Student: What surface of the target does this minibinder cover? The target is the middle component of a three-component ABC system from Bacillota, or possibly one domain of it.

Target: MIPWKKRAPEIANLLNPSFCAIILYQAIQEYQKKDKDGVPFPLIYLILPIILPKNLRFKINSRTNMVIWIQRNPEILVGFAKRANNLVSFTNEAIEFLLLQGTIKIEKGKIILGDRLSRNEIKKYAEKDSEVQECLDKSRHIARWFFYMKAEENVYAAWGVRP

Starting binder: DREELKERLKEFFGDDVPDEKIEPLLDVMSEEALERFFSDDDDDDDEFANYVVYFYLNMFRFYPRLLKKSKIDDDDEGIKRLLSFFRYFFR

Computed backbone of the complex, before any changes:
Amino acid sequence: MIPWKKRAPEIANLLNPSFCAIILYQAIQEYQKKDKDGVPFPLIYLILPIILPKNLRFKINSRTNMVIWIQRNPEILVGFAKRANNLVSFTNEAIEFLLLQGTIKIEKGKIILGDRLSRNEIKKYAEKDSEVQECLDKSRHIARWFFYMKAEENVYAAWGVRP
Amino acid sequence: DREELKERLKEFFGDDVPDEKIEPLLDVMSEEALERFFSDDDDDDDEFANYVVYFYLNMFRFYPRLLKKSKIDDDDEGIKRLLSFFRYFFR
């Protein structure tokens, strides 16, 4: 995957479109392990607003479900709508990037994997920066949270609360 | 008024969204929030509602544009999921 190697110096900028695409890819891949039909399209827009802010990402843990976690950390909802809105263009650009590369497809309003990215190249990329590694780990974690909510609307309702 | 909001949405979306998709969007979005979003009154500080409207409209515009650009056959499932998202994401 030549584009990822040439983008290594840009990884320090977490709003880099290539890095945003890898974050989304990790979530899509993890979600599909549990649901072969793929990720409902709107759920993609909730990934970057949760993962990119260090203060939210740091608090994500594997010991509780998403609803309980939000209840225990209600401050995470402050400013979430503004952040989600500000990140729409980055999510859109990452989706287009993955589609143009054939890495994802859209079927019945869901995103599924197409041509896989090299796991070894992603690992090499992430091991040079612990924040990058954390973003990828936590992206997979929130994908499992989304799946375990059983219905996409439950995720929407949990995050779509006016602070 | 609903007809005025429909005209404003047609202008906002341009060629990206077919007119027939605007009616279902108006059924799920708050008319008050849309009227405030399109208002020229800068003194309103319901910043949260404006961010939510902008978020929804940009998502709704992007999806059909993406399908057309990628030559994906539209079976309305993505639009239905977006409308569901708008209904639940700030009920």

Tutor: Binder helices 4 and 5 cover a hydrophobic patch around the target's Phe41, Pro42, Tyr45 and Tyr156, bordered by charged residues such as Glu96 and Glu152. All structures and binding outcomes here are computed, not measured.

Student: How would you categorise the opening trial, Y54D, L82F and Y88K?

Tutor: As strongly affinity-reducing in the prediction. The binder's Tyr54 and Tyr88 originally rest on target Asn85 and Glu153, while its Leu82 grazes target Phe41 and Pro42. The variant has no reliable placement, so contacts cannot explain the loss. The starting design remains the incumbent, our best so far.

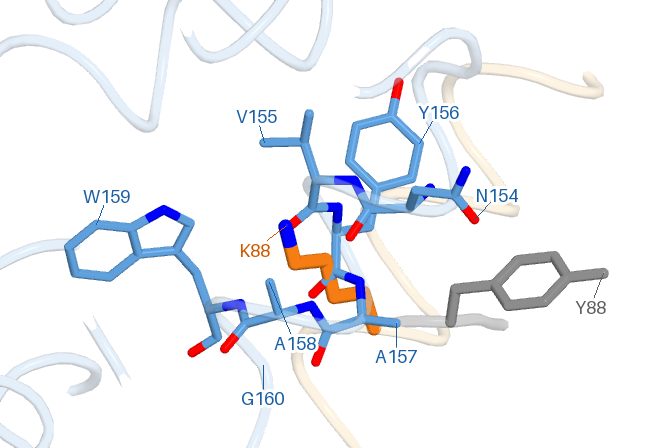
Y88K overlaid on the earlier pose near target Tyr156 and Ala157, with the old side chain gray, the new orange and target residues blue. Throughout, dashed lines are the polar contacts of just the one model drawn; the discussion ignores those that don't recur across predictions.

Student: If N58T, L66F and F85M were made, would binding suffer?

Tutor: Yes, predicted binding would suffer badly. In the incumbent, Leu66 nestles among target Phe41, Ile95, Leu99 and Ile106, and binder Phe85 meets target Pro42 and Tyr156. Reshaping these contacts may spoil the fit, but no dependable pose emerges to show it.

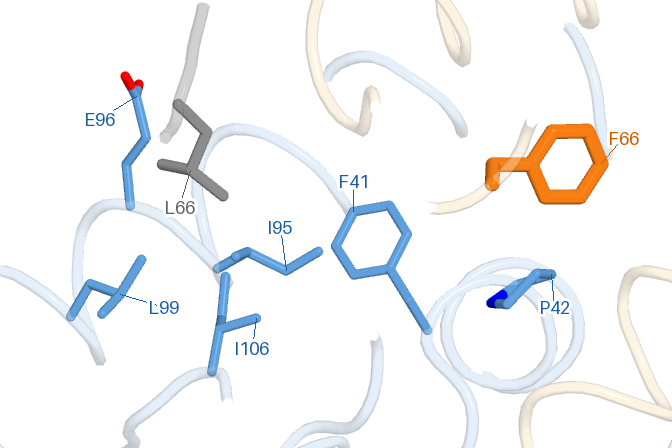
L66F overlaid on the earlier pose near target Phe41, Ile95, Leu99 and Ile106.

Student: Do Y51W, Y63L and R81Y make it a weaker binder?

Tutor: Yes, it is predicted to be far weaker. Binder Trp51 touches more of the target, but Leu63 loses target Ile106, and binder Tyr81 trades a salt bridge to target Glu152 for a hydrogen bond. Those losses may outweigh the gain.

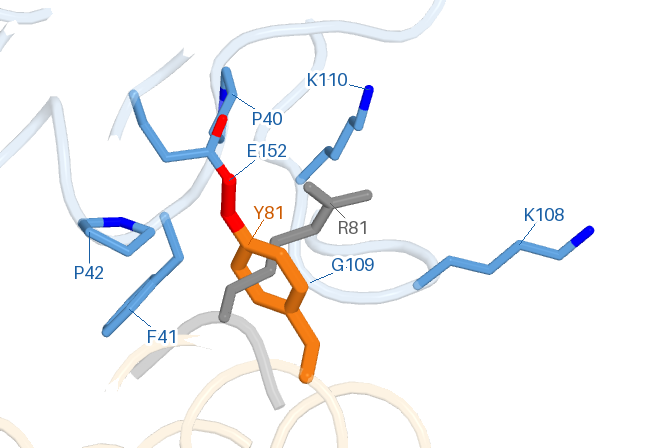
R81Y near target Pro42, Gly109 and Glu152.

Student: How do F48E, Y51I and V52I affect affinity?

Tutor: Predicted affinity increases, making this the incumbent. Binder Val52 only brushes target Ala81, whereas Ile52 reaches the target's C-terminal Val161, Arg162 and Pro163. Binder Ile51 keeps target Lys82 and adds Asn85, while binder Glu48 largely leaves target Ala81. Isoleucine's extra carbon at 52 plausibly helps, though no swap is isolated.

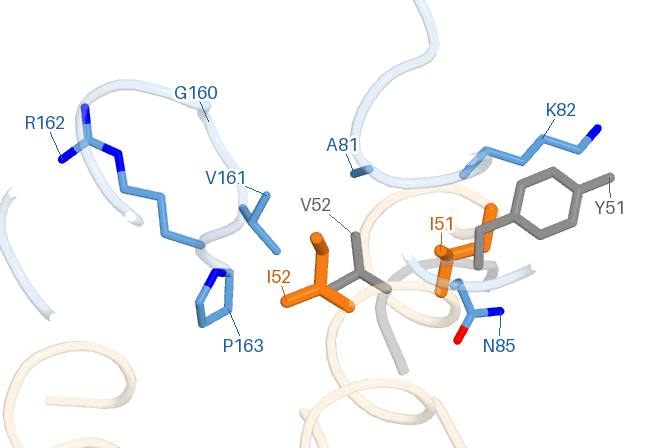
V52I and Y51I near target Lys82, Asn85 and Val161 to Pro163.

Student: Building on that, is I52M with D75V enhancing, reducing or neutral?

Tutor: Sharply reducing, for computed affinity. The branched Ile52 that meets the target's tail gives way to flexible methionine, and binder Asp75, which skims target Lys108 and Gly109, loses its charge. Without a trustworthy pose, either could be responsible.

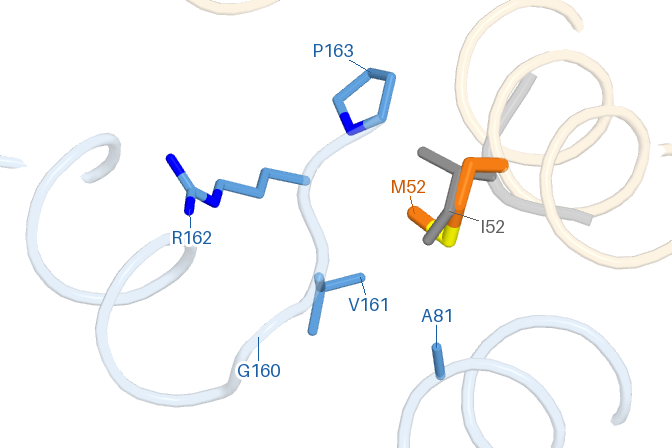
I52M near target Val161, Arg162 and Pro163.

Student: Would binding suffer with M59I, L67M and K69L?

Tutor: No, it is expected to hold about steady, and the incumbent stays. At binder position 59, isoleucine keeps target Phe41 and Tyr45 but loses Pro42 and Tyr156. Binder Leu69 replaces a salt bridge to target Glu96 with packing against Glu96 and Leu99. New contacts between binder Tyr56 and the target's tail may compensate.

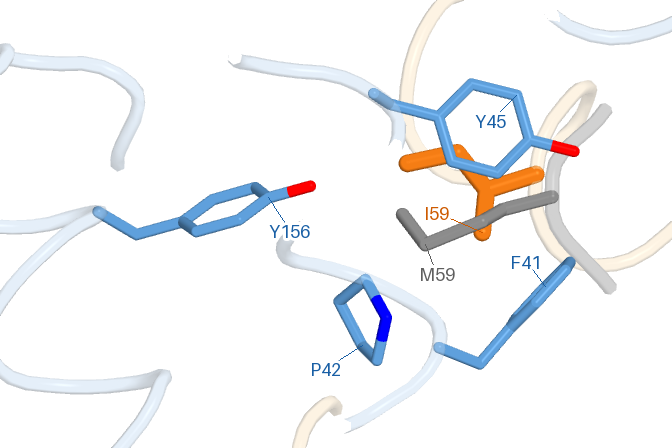
M59I near target Phe41, Pro42, Tyr45 and Tyr156.

Student: Do F62Y, Y63I and Y88N weaken the binder?

Tutor: Yes, greatly, in the prediction. Binder residue 62 loses target Phe41, Ile95 and Glu96, keeping Asn92 and adding Val88. Binder residue 63 loses target Ile106 and Gly109. New hydrogen bonds from the binder's Asn88 apparently cannot make up for the lost packing.

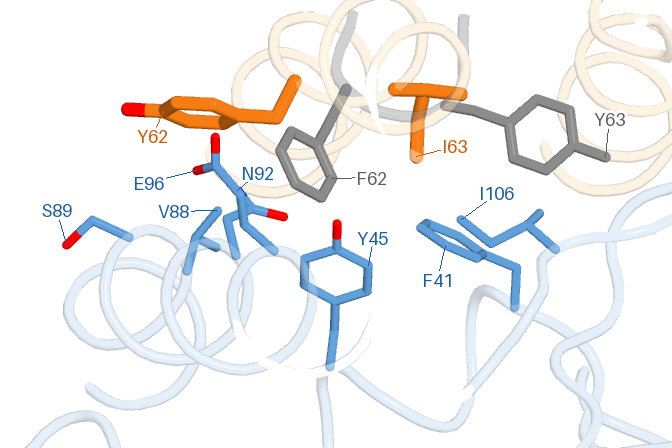
F62Y and Y63I near target Phe41, Val88, Asn92 and Ile106.

Student: Evaluate the effect of F62I, R81Q and Y88V.

Tutor: Modelled affinity decreases. Binder Ile62 retains only target Asn92, while binder Val88 still meets target Glu153. The binder's Gln81 hydrogen-bonds to the backbone of target Lys108, but the salt bridge to target Glu152 is gone, which may contribute.

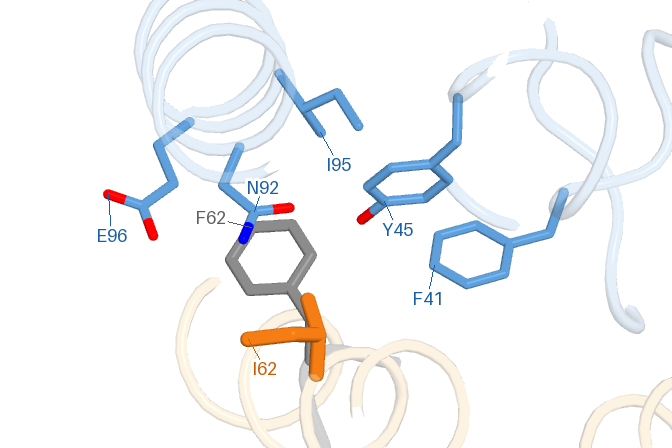
F62I near target Phe41, Asn92, Ile95 and Glu96.

Student: Which category fits I52V, F62E and F85N?

Tutor: Severely affinity-reducing, by prediction, with no credible bound pose. The swaps shorten the side chain meeting the target's tail and remove rings lying against target Phe41 and Tyr156. Putting polar groups on such greasy surfaces probably costs hydration for little return.

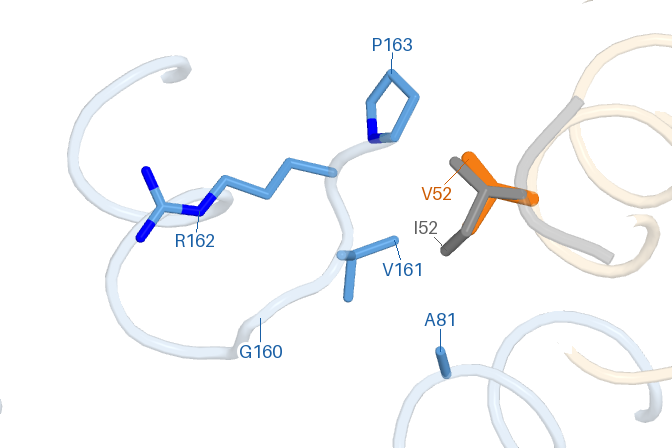
I52V overlaid on the earlier pose near target Val161, Arg162 and Pro163.

Student: If I51Q and I52E were made, would binding suffer?

Tutor: Yes, predicted binding would fall steeply. Binder Gln51 preserves the contacts with target Lys82 and Asn85, but binder Glu52 loses target Val161 and Pro163, keeping only Arg162. Despite that arginine's positive charge, the site seems to prefer a hydrophobic partner.

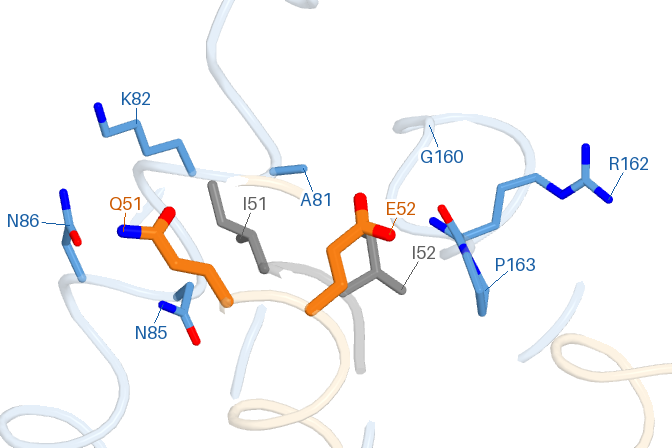
I52E and I51Q near target Lys82, Asn85, Arg162 and Pro163.

Student: Do Y63F and P64M give a weaker binder?

Tutor: No, a stronger one is predicted, and it becomes the incumbent. Without the hydroxyl, binder Phe63 loses a hydrogen bond to target Gly109's backbone; it still touches target Phe41 and Gly109, though no longer Ile106. Binder residue 64 makes no lasting contact either way. The binder's Ile52 and Tyr56 gain packing while its Leu66 loses some, so the helix may settle differently, but the contacts offer no clear explanation.

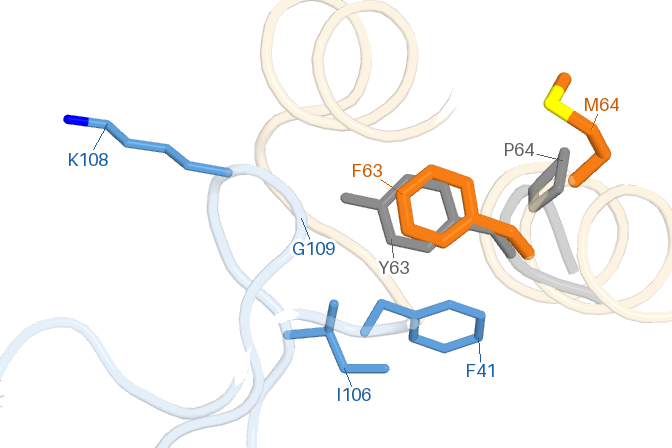
Y63F and P64M near target Phe41, Ile106 and Gly109.

Student: From there, what do M59F and F63L do to affinity?

Tutor: Computed affinity decreases greatly. Binder residue 59 loses target Phe41, and binder residue 63 exchanges target Gly109 for Ile106. A rigid ring may fit worse than methionine at 59, or the ring at 63 may be missed.

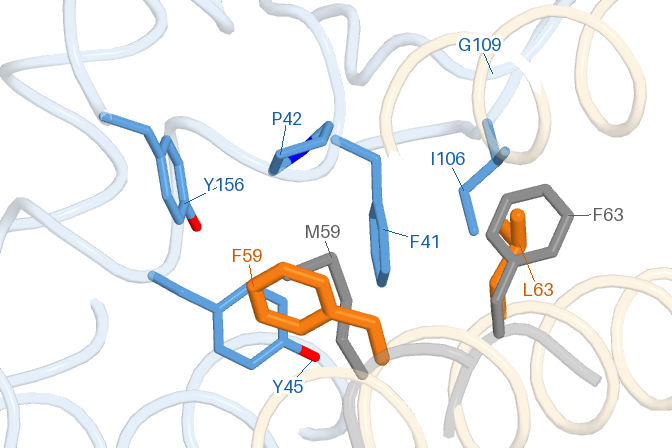
M59F and F63L near target Phe41, Tyr45, Ile106 and Tyr156.

Student: How would you categorise F37Y, N58Q and F62T?

Tutor: As roughly affinity-neutral in the prediction, so the incumbent stands. Binder Thr62 gives up target Ile95 and Glu96 but touches Phe41 and hydrogen-bonds to Asn92. The binder's Gln58 now leans on target Val88, its Arg65 pairs with target Glu96, and its residue 37 stays off the interface. The gains may offset the missing ring.

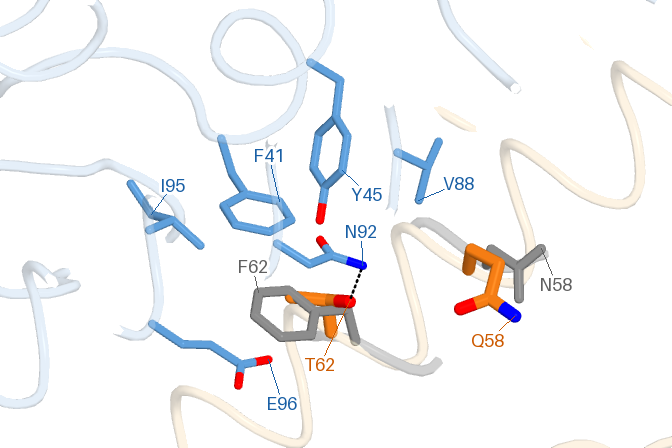
F62T and N58Q near target Phe41, Val88 and Asn92.

Student: Would I52S, M59R and E77Q hurt binding?

Tutor: Yes, predicted binding would suffer heavily, leaving no convincing pose. Serine is much smaller than the isoleucine against the target's tail, and arginine brings charge where binder Met59 sits among target Phe41, Pro42, Tyr45 and Tyr156. Binder Glu77 also loses its charge beside target Lys108. Any of these could matter.

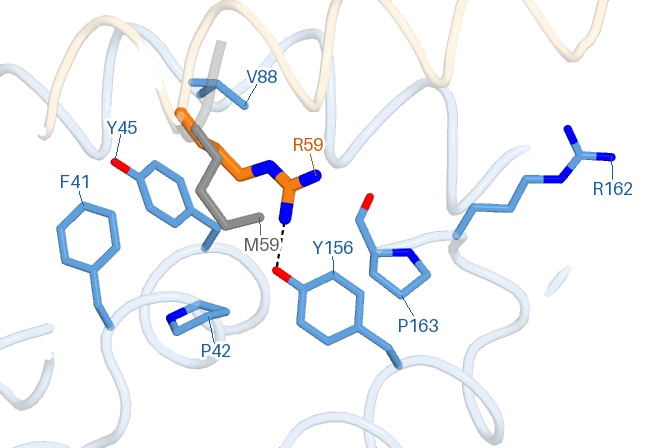
M59R near target Phe41, Pro42, Tyr45 and Tyr156.

Student: Is the binder weaker with I52W, F85D and Y88K?

Tutor: Yes, weaker as modelled. Binder Trp52 keeps isoleucine's contacts and adds target Phe80 and Ala84, and binder Lys88 still touches target Glu153. However, binder Asp85 loses target Tyr156 and Glu153 and puts negative charge beside target Glu152, which may cancel any benefit.

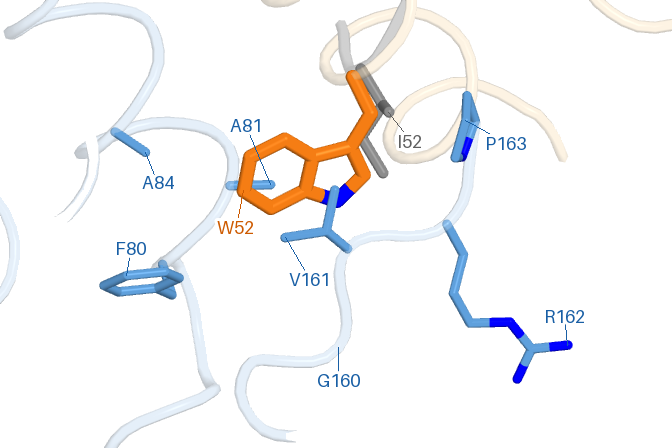
I52W near target Phe80, Ala84 and Val161 to Pro163.

Student: Which design comes out best?

Tutor: The one carrying F48E, Y51I, V52I, Y63F and P64M. Its predicted binding is far better than the start's, with a confidently modelled interface.

Final binder: DREELKERLKEFFGDDVPDEKIEPLLDVMSEEALERFFSDDDDDDDEEANIIVYFYLNMFRFFMRLLKKSKIDDDDEGIKRLLSFFRYFFR

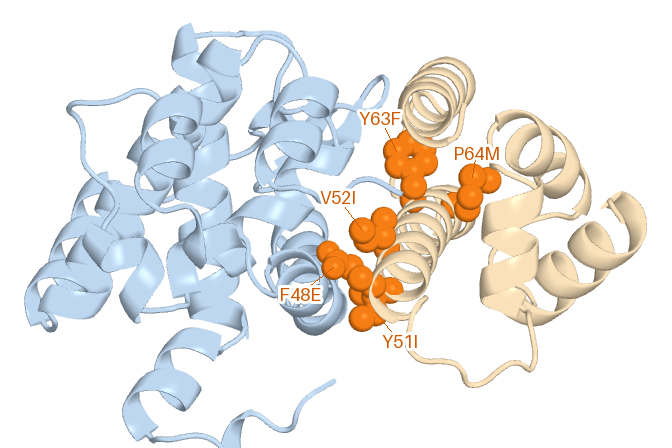
The final complex, with the target pale blue, the binder pale orange and side chains that differ from the start as orange spheres.

Student: So what does this target want from a binder?

Tutor: The predictions favor a hydrophobic face on helix 4: Ile52 and Tyr56 against the target's tail, Phe55 and Met59 over target Tyr45 and Tyr156, and a ring at binder position 63 beside target Phe41. On helix 5, they favor Phe85 and Phe89 against target Tyr156, with binder Arg81 pairing with target Glu152. Alongside other swaps, the binder tolerates Ile59, Thr62 and Leu69.

Designs with polar residues at binder positions 52 or 85, arginine at 59, no ring at 63 or no arginine at 81 all fare worse. Because the swaps come in groups, those are inferred warnings, but the predictions favor keeping the centre hydrophobic and the charge pairs at the rim.